The starting design was a 113-residue nanobody (VHH) modelled against a bacterial NusG-like N-terminal domain-containing protein.

Target sequence: MSEQVHGTAAFAWYALRTKHQHEKSVTNVLAEKGFEVLCPTYAEVHRWKDRKKEVTLPLFPGYLFFANGLERKVDLLSTPGVCAIVSFGNTPALVPQSEIEAIQLAMLSSRVMGPHPFLKEGDRVRLRSGPLAGIEGILQKRKDGYRLVLSIELLGRSVAVEVEQSDIHRGLN

Starting nanobody: QVQLQESGGGLVQPGGSLRLSCAASGTNFVVYVTGWYRQAPGKERELVASITKQGNTNYAESVEGRFTISRDNVKNTLYLQMNSLKPEDTAMYYCRDVQYSSWGQGTQVTVSS

In silico complex, binder last:
């Protein structure tokens, strides 16, 4: 089968804790240093009377994710705004690749997204069609539509992405 | 800042093929989830295909089986191979990365006899 699942250091995801409101700046600095980093974001519209403006906010305030780079741990931790590598004791904790990929695909979908209280249990589904096909999450029916809740279990954090009924096919097959 | 440049569009007949390219430039090459979008006249921009650095792909239903997204991590280039083109594929095509939301100028694909 594919060699891509052999577990090389090139595909290990971790989380960094950052100073309050430093997520974007830390992401930019680490990216310039050559780290593989991801700061998931969503758009929010300003509610001023005379104009609308879209503001980009972090989906996981106080956190960002990085792939590999533990051999450069001192460089990571010395970056202004970095507080810690999220760890179990002294061992950096892995974030499952499937959780990261779900967030990444949701961001590309252009669907409305936002933070959601951590949700561990519920109606778990896999989307069958649309820009989010193949993503698993917990489905919530709301009065004006559906949301899929995606979680990063390590952090106890979730996000919601709006989905259409046509994206959903009942039952995983 | 990362800048994405699309190329490879053109005029083709129905049933033809084109290969679009998206090159990243700038001082920063941390570009790991990318997608191709298209915008037909009078329509909203839609995601056509996406690929992660690990090679996992996703396709819009309207193009599945006809389009193939791929990436060359050495050249830092994203490709969209478009086969069996139809008039409804006519659109301006754009590439985008999740971390850098600027849109480029795009590349025009026109499918007509």

Residues are numbered sequentially along each chain, not by an antibody scheme. All structures and changes in binding were computed, not measured.

The binder gathered around target L108, with V33 of CDR1, framework L47 and V98 of CDR3 packing against it and framework Y37 hydrogen-bonding to its backbone. Binder Y32 and K53 met target E36, the lysine through a salt bridge, while binder Q99 rested on target L38. In CDR2, Q54 lay against target F11 and Q97, N56 hydrogen-bonded to target E101, and N58 to the backbone of target A133. This design served as the first lead.

## Candidate 1: V98Y

Predicted affinity following V98Y fell sharply relative to the starting design. The CDR3 valine had packed against M107 and L108 on a target helix. The tyrosine variant could not be placed reliably, so its contacts were unknown, but a large ring with a polar tip may have been too much for this hydrophobic site. V98 was kept.

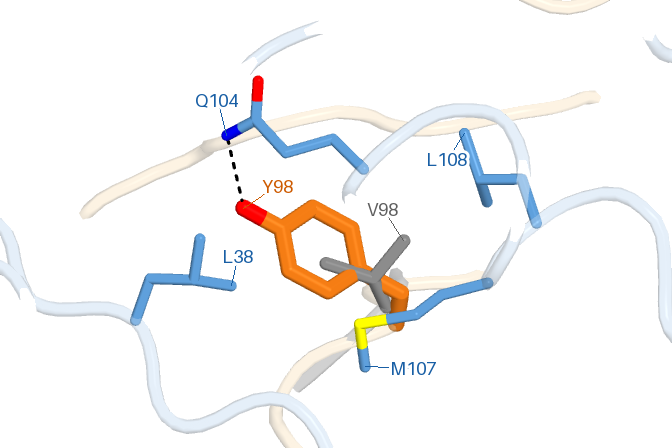
V98Y beside target L38, Q104, M107 and L108, with the old side chain gray, the new one orange and target residues blue. Here and below, any dashes link polar atoms that lie close in one sampled model; the discussion ignores those that don't recur across predictions.

## Candidate 2: T34Q+Q54S

What T34Q+Q54S did was boost predicted binding. Binder position 34, in CDR1, only grazed target L108 before and after. At position 54, serine gave up glutamine's packing on target F11 and Q97 and hydrogen-bonded to target E101, a carboxylate well suited to a hydroxyl partner. Binder N56 lost its own bond to that glutamate, but binder N28 gained contact with target E32, and binder Y32 with target V37 and L38. Both substitutions entered the current lead.

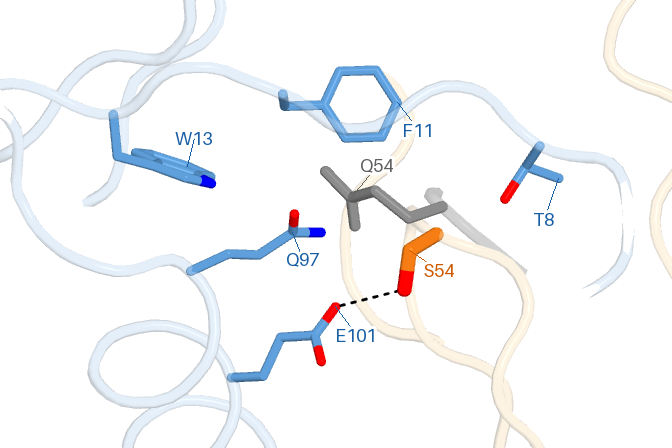
Q54S among target T8, F11, W13, Q97 and E101.

## Candidate 3: N28Q+S54Y

The binder with N28Q+S54Y was expected to bind far less avidly than the current lead. N28 in CDR1 had packed on target E32 and bonded to its backbone, whereas the longer glutamine found no lasting partner. Binder Y54 exchanged the bond to target E101 for packing on F11 and Q97. Losing two polar anchors probably outweighed the new contacts, and the pair was dropped.

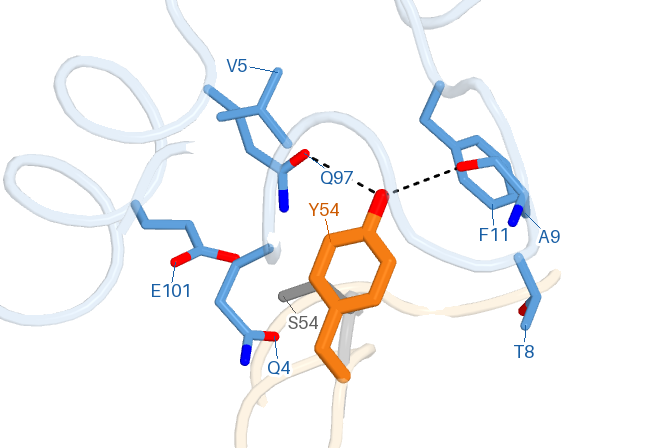
S54Y near target T8, F11, Q97 and E101.

## Candidate 4: S50W+T52N

Placed in the current lead, S50W+T52N seemed strongly unfavorable to modelled binding. In CDR2, S50 had only skimmed target L105 and L108, while tryptophan packed on L105. Binder N52 kept threonine's packing on target E101 and added a hydrogen bond. These local gains did not explain the result. However, the binder shifted and its Y32 left target L38, suggesting that the indole was accommodated at a cost elsewhere. Neither substitution was retained.

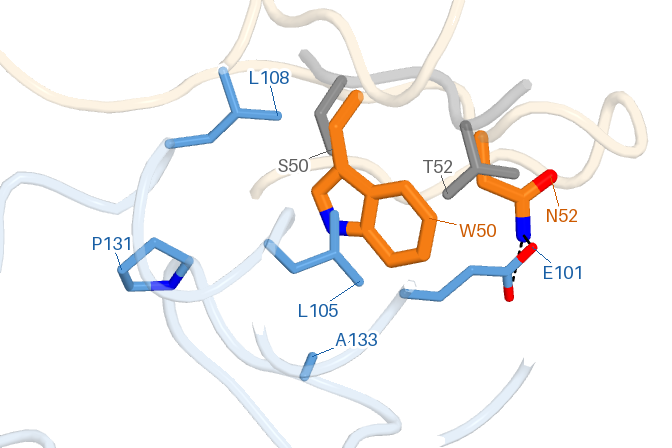
S50W+T52N with target E101, L105, L108, P131 and A133.

## Candidate 5: V33M+S50L+S54L+N58Q

The binder was changed by V33M+S50L+S54L+N58Q, and severe impairment of predicted binding followed. In the lead, binder V33 packed on target Q104 and L108, while binder S54 and N58 bonded to target E101 and the A133 backbone, respectively. All four replacements were larger, and leucine has no hydroxyl to offer. With no dependable model of the complex, the damage could not be assigned to any one of them, and the lead stood.

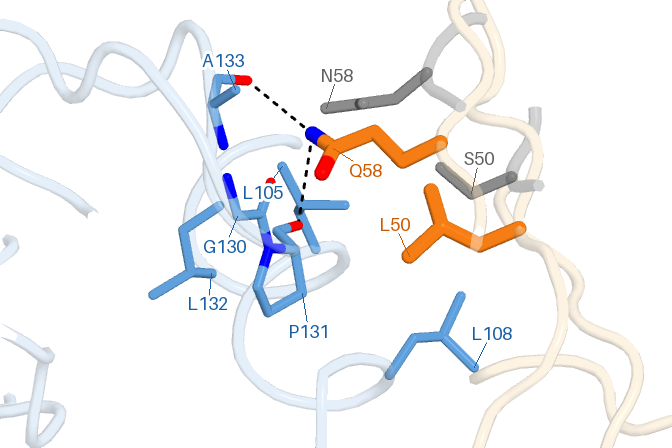
S50L+N58Q beside target L105, L108, P131 and A133.

## Candidate 6: S54Q

With the current lead as reference, computed affinity decreased after S54Q. The restored glutamine leaned on target F11 instead of bonding to E101. Binder N56 regained its bond to that glutamate, but binder T52 stopped packing on it, and binder Y32 lost target L38. Because Q34 remained in the binder, this reversal isolated position 54 and showed that serine had a predicted benefit of its own. S54 stayed.

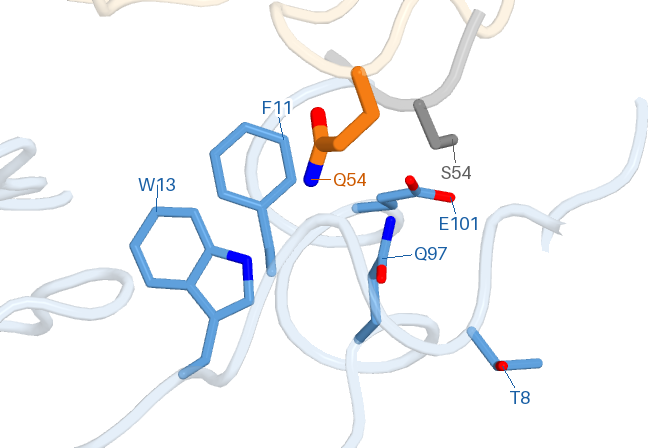
S54Q among target T8, F11, W13, Q97 and E101.

## Candidate 7: S54V

The effect of S54V was to reduce predicted binding relative to the current lead, and it was discarded. Valine also settled against target F11, with no bond to E101, and binder Y32 again left target L38, although it gained W13. Since even a fairly compact replacement did worse, serine's advantage probably involved its hydroxyl as well as its size.

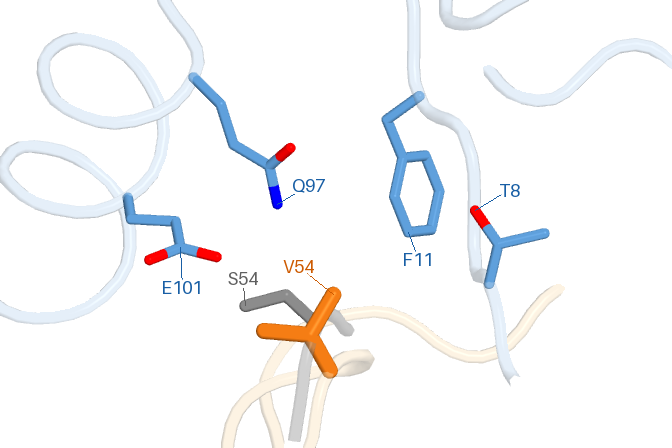
S54V with target T8, F11, Q97 and E101.

## Candidate 8: V33I+S54R+G55Q+D97E

Carrying V33I+S54R+G55Q+D97E, the binder was predicted to hold the target much less avidly than the current lead. Binder I33 lost valine's packing on target Q104 and L108, and binder R54 traded the bond to target E101 for glancing contacts. Binder position 55 still only brushed target H6, while E97 in CDR3 made no stable contact. The binder also shifted. Weakening both the hydrophobic and polar holds on the target's helical surface plausibly caused the loss, and the set was rejected.

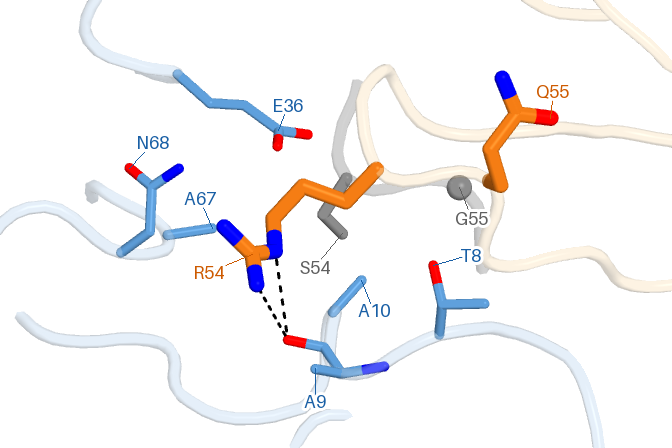
S54R+G55Q near target T8, E36, A67 and N68, with the old binder superimposed on the new pose.

## Candidate 9: K53S

K53S appeared highly favorable to predicted binding when introduced into the current lead. The CDR2 lysine had packed on target F11 and E36 and formed a salt bridge with the latter. Serine kept the F11 contact and bonded through its own backbone to target E101.

The binder moved, bringing its T27 and N28 into hydrogen bonds with target E36 and its V31 onto target F11. Binder N28 left target E32, and binder Y32 left target L38. Removing the long lysine apparently let CDR1 settle into an arrangement worth more than the salt bridge. K53S was carried forward.

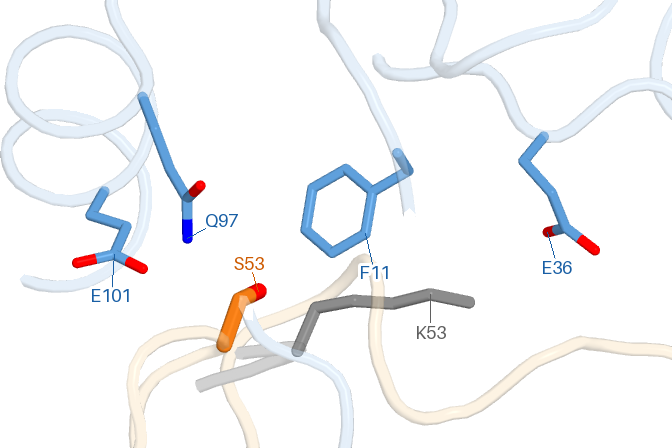
K53S beside target F11, E36, Q97 and E101.

## Candidate 10: V33W+Q34I+S53T+S54Y

The current lead received V33W+Q34I+S53T+S54Y, and modelled binding was greatly impaired. Binder V33 had packed on target Q104, L105 and L108; tryptophan kept Q104 but swapped the leucines for W13 and L38. Binder position 34 remained marginal. Binder T53 and Y54 bonded to target Q104 and T8, respectively, in place of E101. As the pose shifted, the newly gained CDR1 bonds to target E36 also vanished. Added bulk had probably undone the close fit, and none of the four was kept.

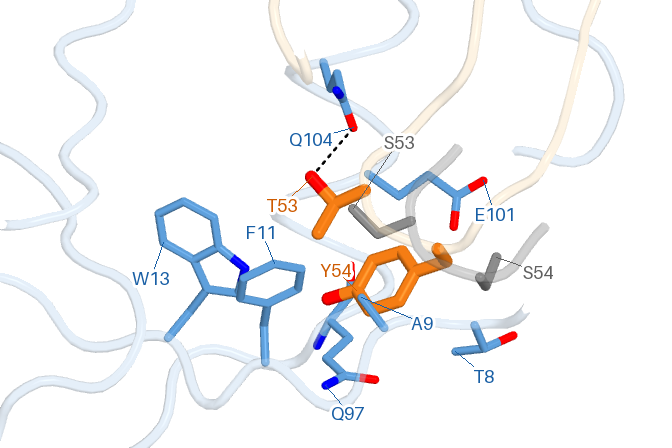
S53T+S54Y among target T8, F11, Q97, E101 and Q104.

## Candidate 11: V30A+V33A+S53G+N56R

Predicted affinity increased over the current lead following V30A+V33A+S53G+N56R. Binder position 30 still only grazed target F11. Binder A33 kept its backbone bond and packing with target Q104 but released L105 and L108, and binder G53 made only light contacts in place of serine's packing and bond. Binder R56, where asparagine had been idle, reached the backbone of target G134, although it came near the like-charged target R126.

Elsewhere, binder Y32 recovered target L38 and binder L47 gained target P131. Smaller side chains may have eased the fit while arginine added an anchor, but no substitution could be credited alone. All four joined the lead.

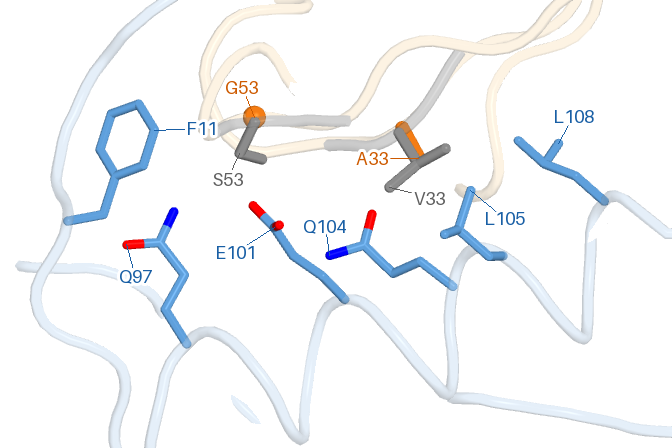
V33A+S53G with target F11, Q97, E101, Q104, L105 and L108.

## Candidate 12: N28E+G55Y

N28E+G55Y essentially left predicted binding as it was in the current lead. Binder N28 had packed on and hydrogen-bonded to target E36, whereas glutamate, sharing that residue's charge, hardly met it. In CDR2, Y55 packed on target H6, where glycine had merely brushed G7 and T8. A loss and a gain may have cancelled, and the lead was unchanged.

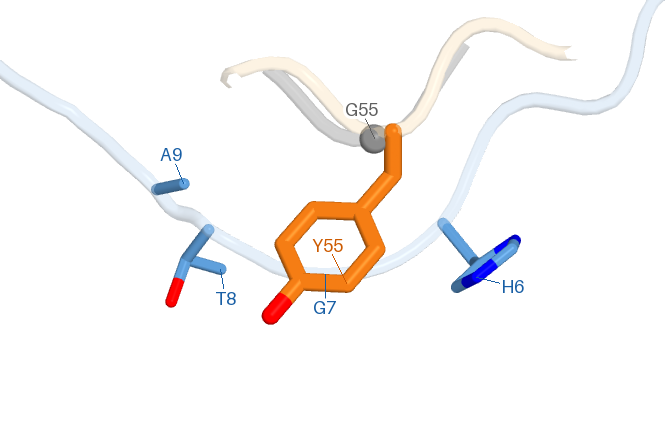
G55Y beside target H6, G7, T8 and A9.

## Candidate 13: G35F+S50L

With G35F+S50L, the binder was expected to bind far less avidly than the current lead. Both small residues had made only slight contact around target L108. Binder F35, in CDR1, packed on target L105, L108 and P131, and binder L50 also reached P131. Yet the pose shifted, detaching binder R96 from target M107 and L108, and binder Y32 from target L38. The new hydrophobic bulk seemingly displaced better contacts than it made, and the pair was dropped.

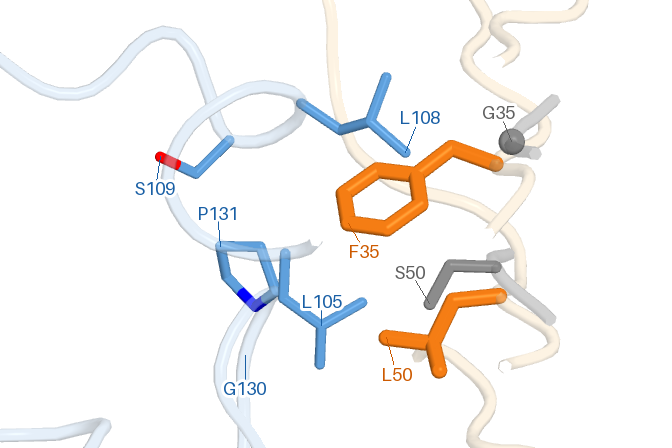
G35F+S50L near target L105, L108, S109, G130 and P131.

## Candidate 14: Y32E+I51D

In the current lead, Y32E+I51D seemed unfavorable to computed binding. Binder Y32 had lain along target strand residues E36, V37 and L38, hydrogen-bonding to E36 and the V37 backbone. Glutamate lost all of this and only skimmed target Q104 as the binder moved. A second carboxylate was probably a poor replacement for a ring beside target E36. Binder position 51 had no stable target contact either way, though aspartate could have disturbed CDR2 indirectly. Neither change was adopted.

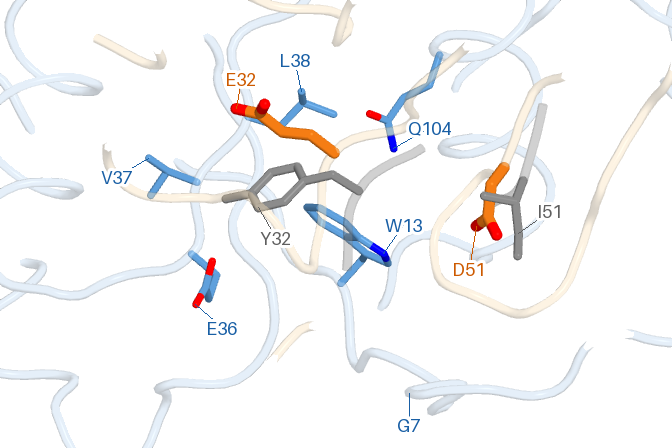
Y32E+I51D with target W13, E36, V37, L38 and Q104.

## Candidate 15: N28S+A33Y

The binder was altered by N28S+A33Y, and a large predicted impairment followed relative to the current lead. Binder S28 lost asparagine's bond to target E36. Binder Y33 kept the backbone bond to target Q104 and added packing on E101 and L105. In the shifted pose, target E101 gained a salt bridge with binder R56 but lost its bond to binder T52, while binder Y32 and L47 came off target L38 and P131. The ring may have acted as a wedge, and the lead was retained.

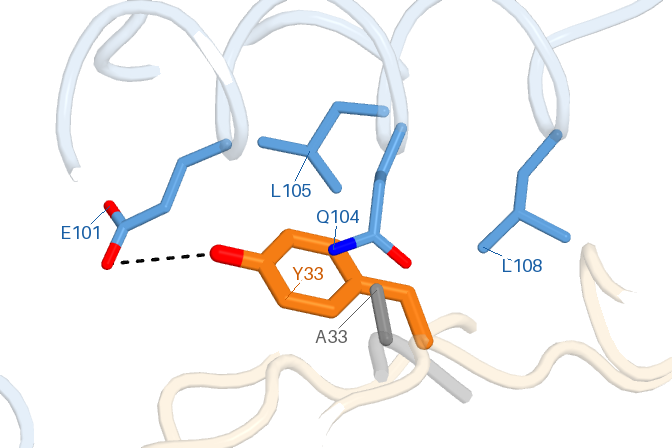
A33Y beside target E101, Q104, L105 and L108.

## Candidate 16: S50F+T52K

Modelled affinity following S50F+T52K dropped steeply from that of the current lead. Binder T52 had hydrogen-bonded to target E101 and packed on E101 and L105. Despite its complementary charge, lysine formed no salt bridge and only grazed target E36 and Q104. Binder F50 packed on target L108, which serine had scarcely reached, but in a different binding pose. The two larger residues probably could not fit the previous arrangement, and both were rejected.

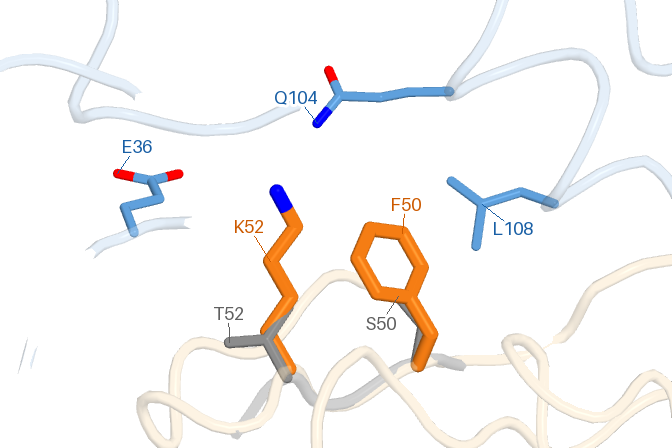
S50F+T52K near target E36, Q104 and L108, with the old binder superimposed on the new pose.

## The resulting design

Candidate 11 was the best overall, with far better predicted binding than the start. It carried V30A+V33A+T34Q+K53G+Q54S+N56R.

Final nanobody: QVQLQESGGGLVQPGGSLRLSCAASGTNFAVYAQGWYRQAPGKERELVASITGSGRTNYAESVEGRFTISRDNVKNTLYLQMNSLKPEDTAMYYCRDVQYSSWGQGTQVTVSS

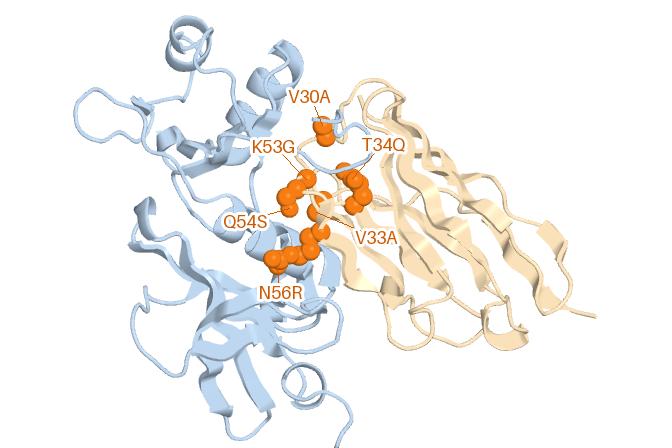
The final complex, with the target pale blue, the binder pale orange and side chains that differ from the start as orange spheres.

## What this target wants from a binder

The predictions favored holding three neighboring regions together. Around the target strand from E36 to L38, they favored an aromatic, hydrogen-bonding binder Y32 and a neutral polar N28, with binder V31 covering target F11 and W13. At target E101, they favored short hydroxyl side chains, binder T52 and S54, with the clearest evidence for S54. Along the target helix from Q104 to L108, binder A33 and V98 supplied compact packing, while binder Y37 and R96 bonded to the target backbone. Binder L47 and R56 extended the interface to target P131 and G134.

The predictions also favored a small residue at binder position 53, even at the price of a salt bridge. They argued against tyrosine at binder position 98 and against replacing S54. Less directly, because those substitutions came in groups, they argued against an acid at binder position 32 and added bulk at 33, 35, 50 or 52. Larger side chains often made new local contacts while the rest of the interface suffered, so the favored design kept its central residues small.